A binder for this site on a DNA-binding response regulator from Rhodospirillales has to cover a chemically mixed surface. Methionine, isoleucine and proline side chains lie among small polar groups, acids and several arginines, so burying the nonpolar parts must be balanced against finding partners for nearby charges. All structures and effects described here come from computation, and none was measured in an experiment.

Target sequence: MLIVEDIPTIAASMQAMLLQAGMDVGLAVSGAEAVEHKRSFQPEVILVDLDLPDMNGISLVERFAGEGDCGLIVVTANDHAAARVAGLETGADDYIVKPVPARELTARIRAVHRRLSKSAEARQLRIFVDFTQRCLTGPTGTRTLLTEAESAALETLLDAAGTGVSRDWLSRVALKRPPHADDRAVDQLMMKLRRKLAEQGASERTILSARRQGYMIADPSLFRMISPEPPATEEATPPDSV

Starting binder sequence: SYIKEKLKAEIRELLEEIEKRVKKSGSKELREVYEYFYVNFEADLSEGELRVLLENVKKFLEELKNQ

Folding the sequences together gives this model.
Amino acid sequence: MLIVEDIPTIAASMQAMLLQAGMDVGLAVSGAEAVEHKRSFQPEVILVDLDLPDMNGISLVERFAGEGDCGLIVVTANDHAAARVAGLETGADDYIVKPVPARELTARIRAVHRRLSKSAEARQLRIFVDFTQRCLTGPTGTRTLLTEAESAALETLLDAAGTGVSRDWLSRVALKRPPHADDRAVDQLMMKLRRKLAEQGASERTILSARRQGYMIADPSLFRMISPEPPATEEATPPDSV
Amino acid sequence: SYIKEKLKAEIRELLEEIEKRVKKSGSKELREVYEYFYVNFEADLSEGELRVLLENVKKFLEELKNQ
């Protein structure tokens, strides 16, 4: 938490009260100091008093909103409509008419932090995989069922940790067949798996193909396994392509 | 609790003294500090928060007396 407040007595009292509430609190007494301290302290939430001695506080809020890496609470002098409109136009997460008691400020800081945490989780696509039930679940809880072959293919690709898995190996493990007879069957299996991942919001690049390397998961961090699943397979190095 | 009521009574007396000095000064900044303390005093504070507020209020009054 960074407090940008030019009145030292108020800044010190806010800091003391917020520390009592269990927060790690930095101070800046000017806009210039706020810019420097934001870089070094890396706060999750910044409180900006618009009444700054060295710059237009709205310009500071616009700068921090444009950077988009922290929550912003604007504190303004008494309830003028123009000040409220300016606060809304800056993209701040909350705006408070001063004076504000520290207990209310604590509650608002926590509310902004919760919203940012939920928004960050929602922006980061995660697909939950249950290999026991053979289903995919997206962030919204939508379920997509996998066939046995699709589930085995996905597990094999994930066990390879983003390295390539040959078509021959996928035929053996997922289709349970010799690799020569069904070259198109593996490609059709991958196309079906891609479509089911797309139902969960994944892009068509989630599974990459390379003629000599077979198939791979582009970003394994997209996936999270749902427990309790016993280890179904030992970690195995995928065999080289045919 | 008796401890909270004693803390509140002490803070109230200090705030009354601060208000008088701030009004005489005519300073907008000092009035802003007084109003900040007053809204915290009116909040439903814990004993720990009241002790922090009391220390801050005492320090501010001493600064006013030395001005």
């Amino acid at each position: 938490m960074l407090i940008v407040e030019d009145i030292p007595t108020i800044a010190a009292s806010m800091q003391a009260m917020l520390l009592q509430a269990g927060m790690d609190v930095g101070l800046a007494v000017s806009g210039a100091e706020a810019v420097e301290h934001k870089r070094s302290f890396q706060p999750e939430v910044i409180l900006v008093d618009l009444d700054l001695p060295d710059m237009n506080g709205i310009s500071l809020v616009e700068r921090f909103a444009g950077e988009g890496d922290c929550g912003l609470i604007v504190v303004t002098a008494n309830d003028h409509a123009a000040a409220r409109v300016a606060g809304l136009e800056t993209g701040a997460d909350d705006y408070i008419v001063k004076p504000v008691p520290a207990r209310e400020l604590t509650a608002r800081i926590r509310a902004v932090h919760r919203r940012l945490s939920k928004s960050a989780e929602a922006r980061q696509l995660r697909i939950f995989v249950d290999f026991t039930q053979r289903c995919l679940t997206g962030p919204t809880g939508t379920r997509t069922l996998l066939t046995e072959a699709e589930s085995a293919a996905l597990e094999t690709l994930l066990d390879a940790a983003g390295t390539g898995v040959s078509r021959d190996w996928l035929s053996r493990v997922a289709l349970k067949r010799p690799p020569h007879a069904d070259d198109r069957a593996v490609d059709q299996l991958m196309m079906k798996l891609r479509r089911k991942l797309a139902e969960q919001g994944a892009s068509e690049r989630t599974i990459l193909s390379a003629r000599r390397q077979g198939y791979m998961i582009a970003d394994p961090s997209l996936f999270r396994m749902i427990s309790p699943e016993p280890p179904a397979t030992e970690e195995a190095t995928p065999p080289d392509s045919v | 609790s008796y401890i909270k009521e004693k803390l509140k009574a002490e803070i109230r007396e200090l705030l009354e003294e601060i208000e008088k000095r701030v009004k005489k000064s005519g300073s907008k900044e000092l009035r802003e500090v007084y109003e900040y303390f007053y809204v915290n005093f009116e909040a439903d504070l814990s004993e720990g928060e009241l002790r922090v507020l009391l220390e801050n209020v005492k320090k501010f009054l001493e600064e006013l007396k030395n001005q």

The starting minibinder, 67 residues long, is the first lead and meets the target mainly through helices 2 and 3 and the loop between them. Every swap is in the binder, and each design is built on and compared with the current lead.

## Design 1

Y36→F/S46→D/E49→R is predicted to be very harmful. In helix 2, F36 still lies against target I10, S13 and M14, but lacks the hydroxyl that hydrogen-bonded to S13 and the M14 backbone. In helix 3, R49 replaces a salt bridge to target R103 with a like charge and loses its packing on target M17. Loop residue D46 makes no lasting contact. The charge reversal is a plausible cause, though it is not tested alone.

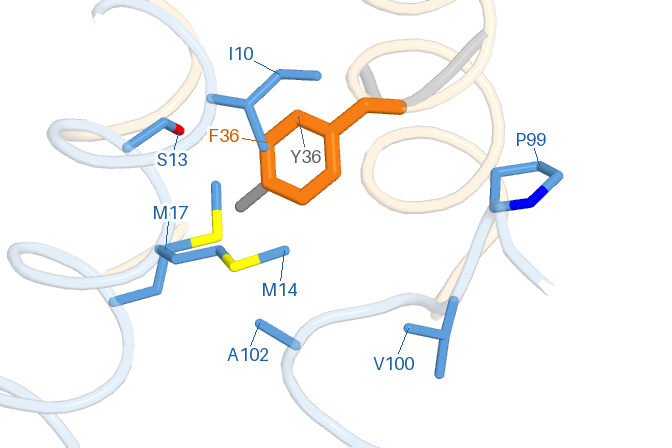
Y36→F near target I10, S13 and M14, with the old side chain in gray, the new one in orange and target residues in blue. Dashes in these pictures mark polar contacts in a single prediction; some don't hold up in repeat predictions, and the text doesn't count them.

## Design 2

E29→W/D44→Y/L53→P scores far below the lead, and no reliable bound structure emerges. Binder E29 had rested on target I7, D44 had formed a backbone hydrogen bond with target R103, and L53 had grazed target M17. Proline lacks the amide hydrogen a helix needs and may disrupt helix 3, although either bulky aromatic could also contribute.

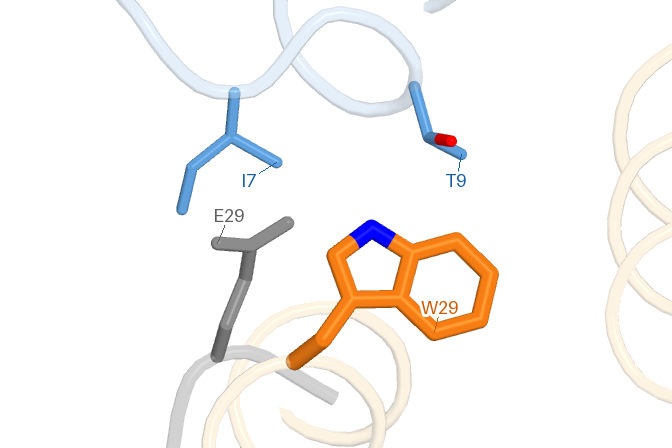
E29→W near target I7 and T9, with the variant laid onto the earlier design's pose.

## Design 3

Y36→V/V39→I/G48→L is expected to be a much weaker binder, and its placement on the target is uncertain. Valine is probably too short to replace the Y36 ring across target I10, S13 and M14. The other swaps add bulk where binder V39 met target P99 and P101 and where G48 sat near target Q20, so crowding is also possible.

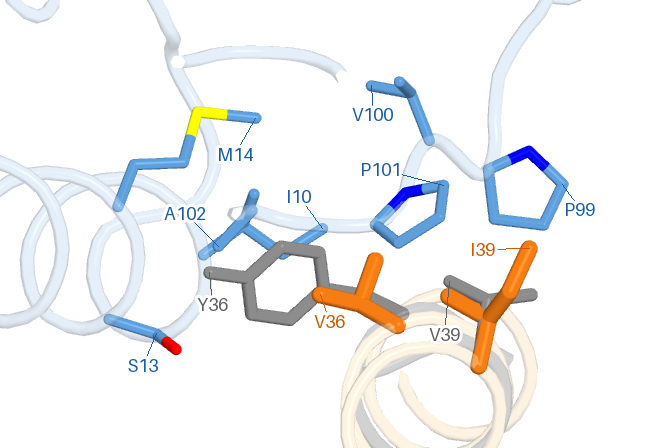
Y36→V and V39→I near target I10, S13, M14, P99 and P101.

## Design 4

E32→Y/A43→L underperforms badly in silico. Binder E32, in helix 2, formed a salt bridge with target K98 while lying close to the target acids E5 and D49. Y32 gives up both charge interactions and packs against target I7, I10, K98 and P99, while loop residue L43 settles on target P101. These plausible-looking contacts do not explain the loss.

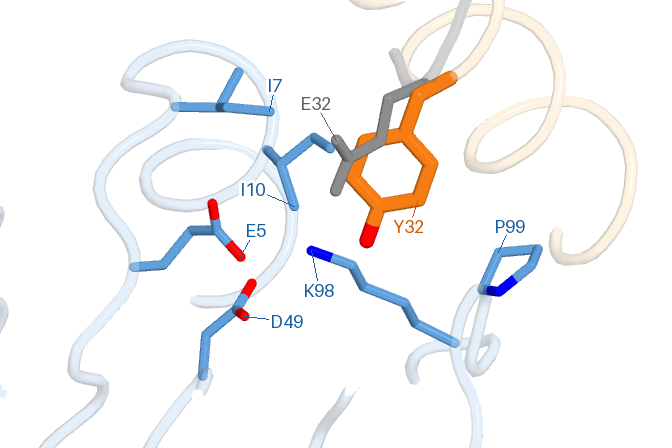
E32→Y among target E5, I7, I10, D49, K98 and P99.

## Design 5

V33→I/E49→R/V52→E is predicted to impair binding severely, leaving no dependable model of the complex. Binder V33 had packed on target T9 and I10, and V52 on target A16 and M17, a nonpolar patch that probably suits glutamate poorly. E49→R again removes the partner of target R103, and its presence in two large losses strengthens the suspicion against it.

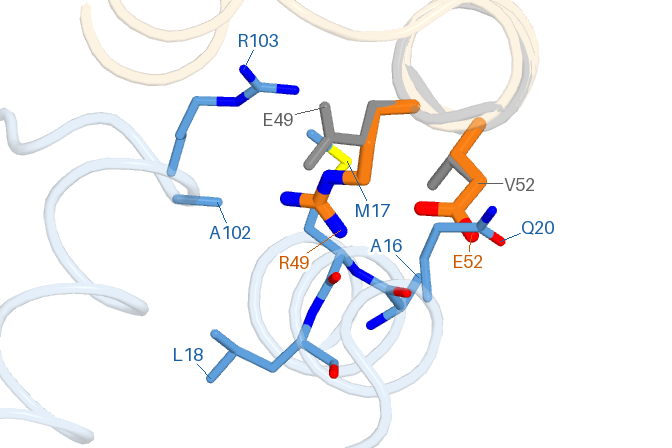
E49→R and V52→E near target A16, M17 and R103, with the variant laid onto the earlier design's pose.

## Design 6

V52→I/N56→F is predicted to improve binding and becomes the current lead. Both positions lie on helix 3. I52 keeps the contacts with target A16 and M17 and extends to Q20. F56 trades a hydrogen bond to target S13 for packing across A12, S13 and A16, whose small side chains leave room for a ring.

Binder L53 also gains contact with target M17, while L45 loses it and F60 leaves target T9. Broader nonpolar coverage of this target helix probably accounts for the gain, which belongs to the pair of swaps.

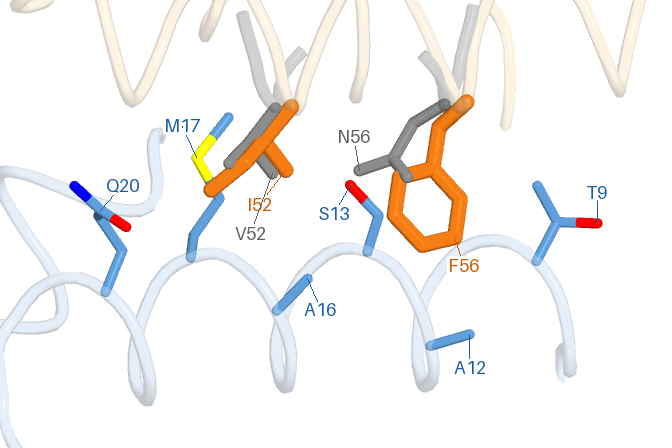
V52→I and N56→F against target A12, S13, A16, M17 and Q20.

## Design 7

V39→A/A43→M/G48→A outperforms the current lead in silico and replaces it. The smaller A39 still touches target P99 and P101. Where A43 only brushed target P101, the long, flexible methionine packs on both P101 and R103. A48 adds a methyl group against target Q20 and may also steady helix 3, since alanine favors helices more than glycine does. Binder L53 loses its packing on target M17, and the net gain cannot be assigned to one swap.

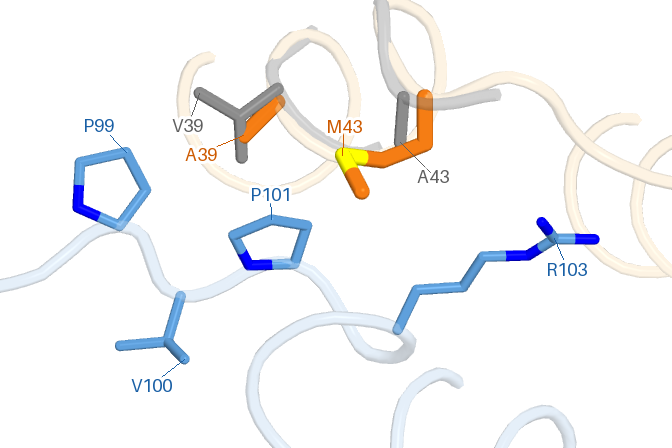
V39→A and A43→M beside target P99, P101 and R103.

## Design 8

Y2→H/V33→T/F37→L is predicted to be harmless but no better, so the lead stays. Position 2, in helix 1, makes no persistent target contact with either residue. T33 has nearly the shape of valine and keeps its packing on target T9 and I10. L37 gives up the ring's contact with target T9 and only skims S13, suggesting that this contact contributes little.

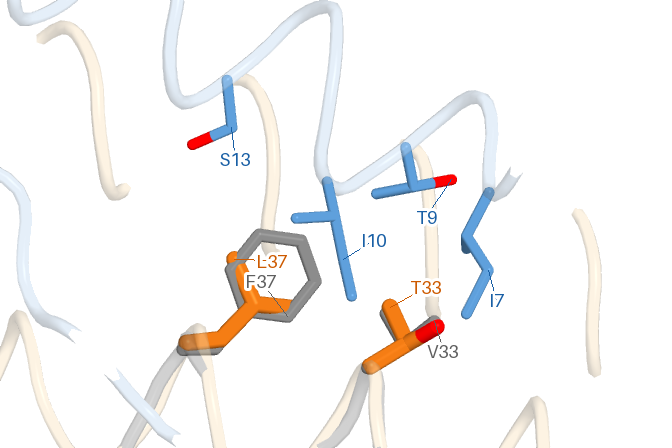
V33→T and F37→L near target T9, I10 and S13.

## Design 9

E35→D/F37→L/S46→D scores level with the current lead and is not kept. In helix 2, D35 packs on target P99, which E35 had only approached, and L37 again loses target T9. D46, like the serine before it, stays at the fringe of target R103. These changes seem either minor or offsetting.

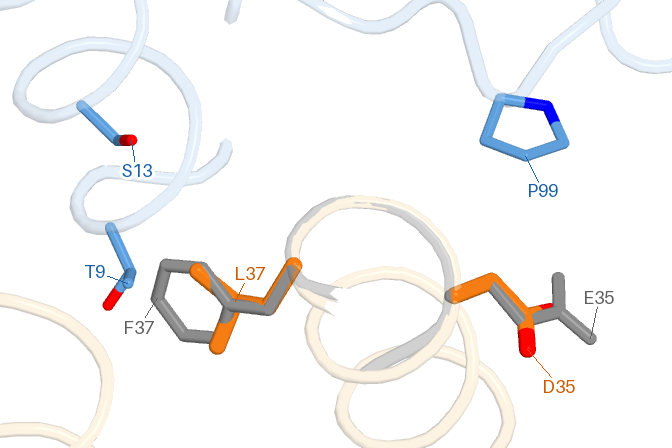
F37→L and E35→D near target T9, S13 and P99.

## Design 10

With E32→Q/S46→A, predicted binding is essentially unchanged, and the lead stands. Q32 keeps its contact with target I7 but loses I10 and the K98 salt bridge. It also removes a negative charge from beside target E5 and D49, so lost attraction and relieved repulsion may roughly cancel. A46 remains marginal to target R103, and binder M43 no longer packs on that arginine.

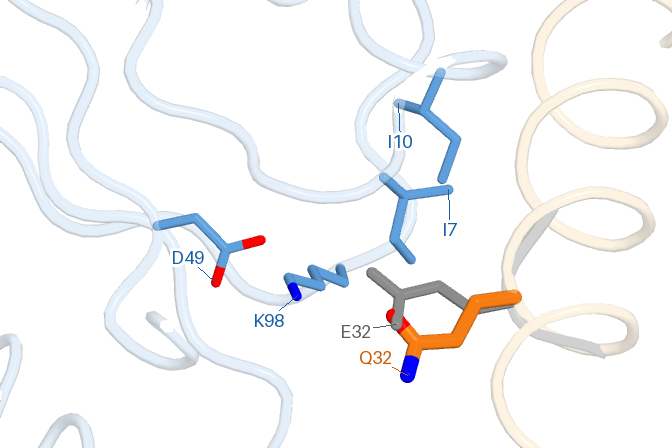
E32→Q near target I7, I10, D49 and K98.

## Design 11

E32→D/F37→I/N40→Q is expected to be a far weaker binder, with no trustworthy docked structure. All three swaps fall in helix 2. Binder N40 had packed on target P101 and hydrogen-bonded to the A102 backbone, a geometry that the longer glutamine may not reproduce. Aspartate and β-branched isoleucine could also weaken the helix. Loss of the contacts with target K98 or T9 is a less convincing cause, since each was tolerated earlier.

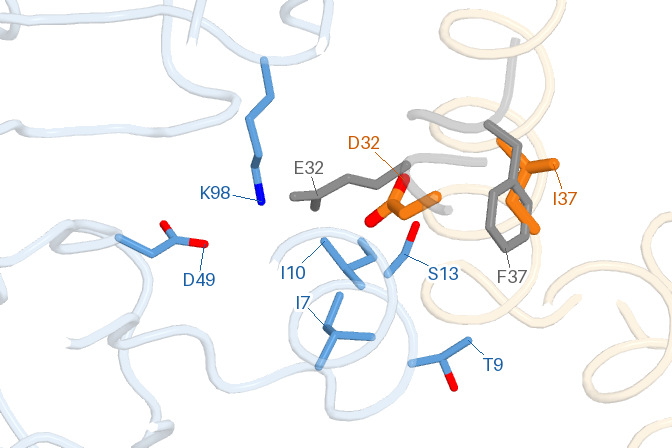
E32→D and F37→I near target I7, T9, I10 and K98.

## Design 12

N40→D/S46→D is predicted to be helpful and takes over as the current lead. D40 keeps the hydrogen bond to the target A102 backbone, though it no longer packs on P101. D46 lies loosely near target R103 and R205, and the added negative charge may suit this basic region. S46→D brought no gain in design 9, which points toward D40 or the combination.

Binder E35 and Y36 now pack on target P99, and Y36 also reaches K98 while losing its hydrogen bonds to S13 and M14. Those bonds therefore appear dispensable, which makes their loss a weaker explanation for design 1.

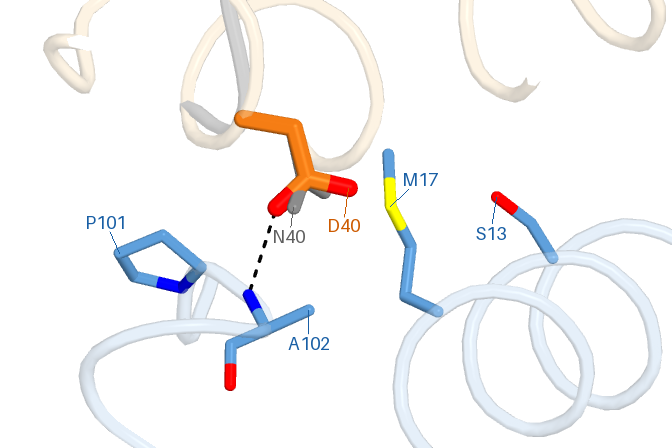
N40→D near target P101 and A102, with the old binder laid onto the new pose.

## Design 13

E29→I/E32→Q scores far below the current lead, and the binder cannot be placed with confidence. Both glutamates had packed on target I7, and E32 had paired with target K98. Because E32→Q was tolerated in design 10, suspicion falls on I29 or on removing both acids together, although the lead has changed since then. The earlier contacts offer no clear mechanism.

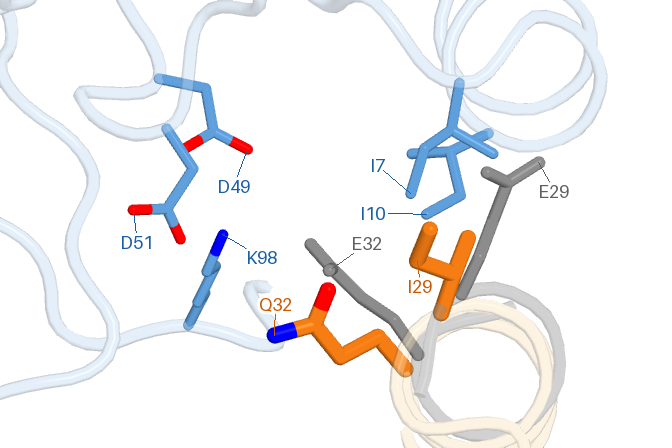
E32→Q and E29→I near target I7, I10 and K98, with the variant laid onto the earlier design's pose.

## Design 14

R12→V/L45→A/F60→Q is predicted to impair binding greatly. V12, in helix 1, removes a like charge near target R211, which should be favorable in itself. However, loop residue L45 had packed on target R103, and A45 merely grazes Q20. Position 60 hardly reaches target T9 with either side chain. The lost leucine contact may be responsible, or removing two large hydrophobic residues may loosen the binder's own core.

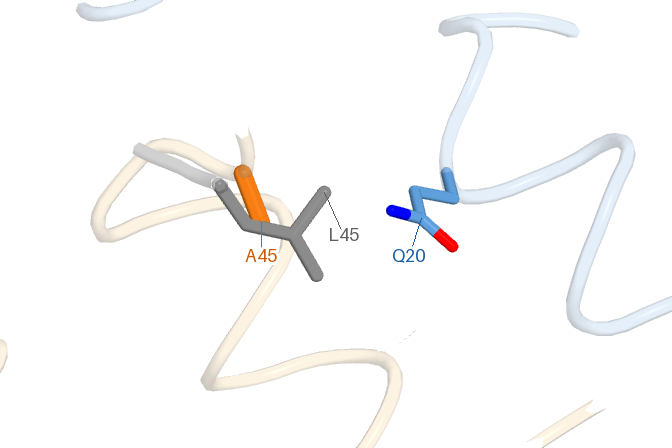
L45→A near target Q20, with the old binder laid onto the new pose.

## Design 15

Y2→H/Y38→I is predicted to be neutral and is not adopted. Position 2 again stays clear of the target. I38, in helix 2, loses the hydrogen bond that tyrosine made to target R212, which suggests that this bond adds little.

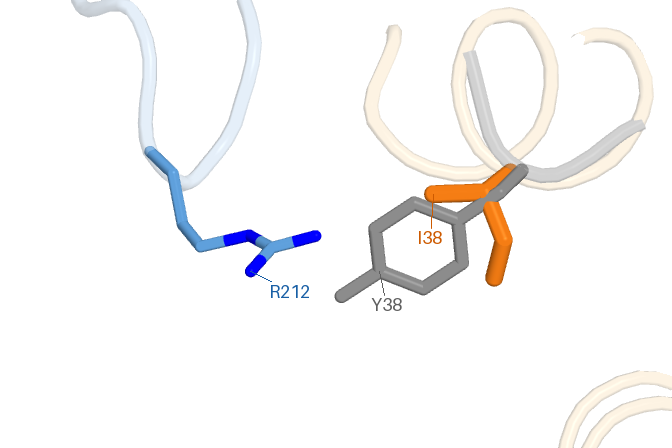
Y38→I near target R212.

## What the predictions favor

Design 12 is the best overall, with a confidently modelled interface, and is expected to be a much stronger binder than the start. It carries V39→A/N40→D/A43→M/S46→D/G48→A/V52→I/N56→F.

Final binder sequence: SYIKEKLKAEIRELLEEIEKRVKKSGSKELREVYEYFYADFEMDLDEAELRILLEFVKKFLEELKNQ

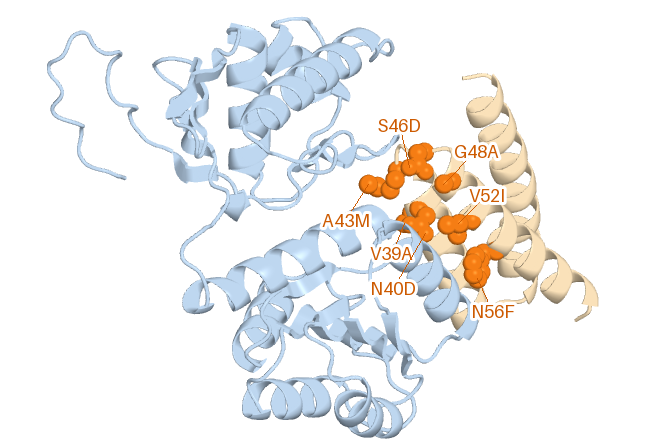
The final complex, with the target in pale blue, the binder in pale orange and side chains that differ from the start as orange spheres.

Because every design combines swaps, preferences at single positions remain inferences. The predictions favor nonpolar coverage of the target helix from A12 to Q20, with isoleucine at binder position 52, phenylalanine at 56 and alanine at 48. On helix 2, they favor an aromatic ring at 36, spanning target I10, M14 and K98 to V100, and a compact residue at 33 against target T9 and I10. Around target P99 and P101, alanine at binder 39 works together with methionine at 43.

The basic region around target R103 and R205 appears to want acidic partners. Binder E49 forms salt bridges with both, D46 lies nearby, D40 accepts a hydrogen bond from the target A102 backbone, and L45 packs on R103. Backbone hydrogen bonds from binder E42 and D44 to target R211 and S209 complete this edge.

Binder positions 2, 35 and 38 seem tolerant, as do leucine at 37 and, while E29 is present, glutamine at 32. Changes to avoid, each seen only in designs with large predicted losses, include a positive charge at 49, an acid at 52, proline in helix 3, small side chains at 36 or 45, hydrophobic residues at 29, and tyrosine or aspartate at 32.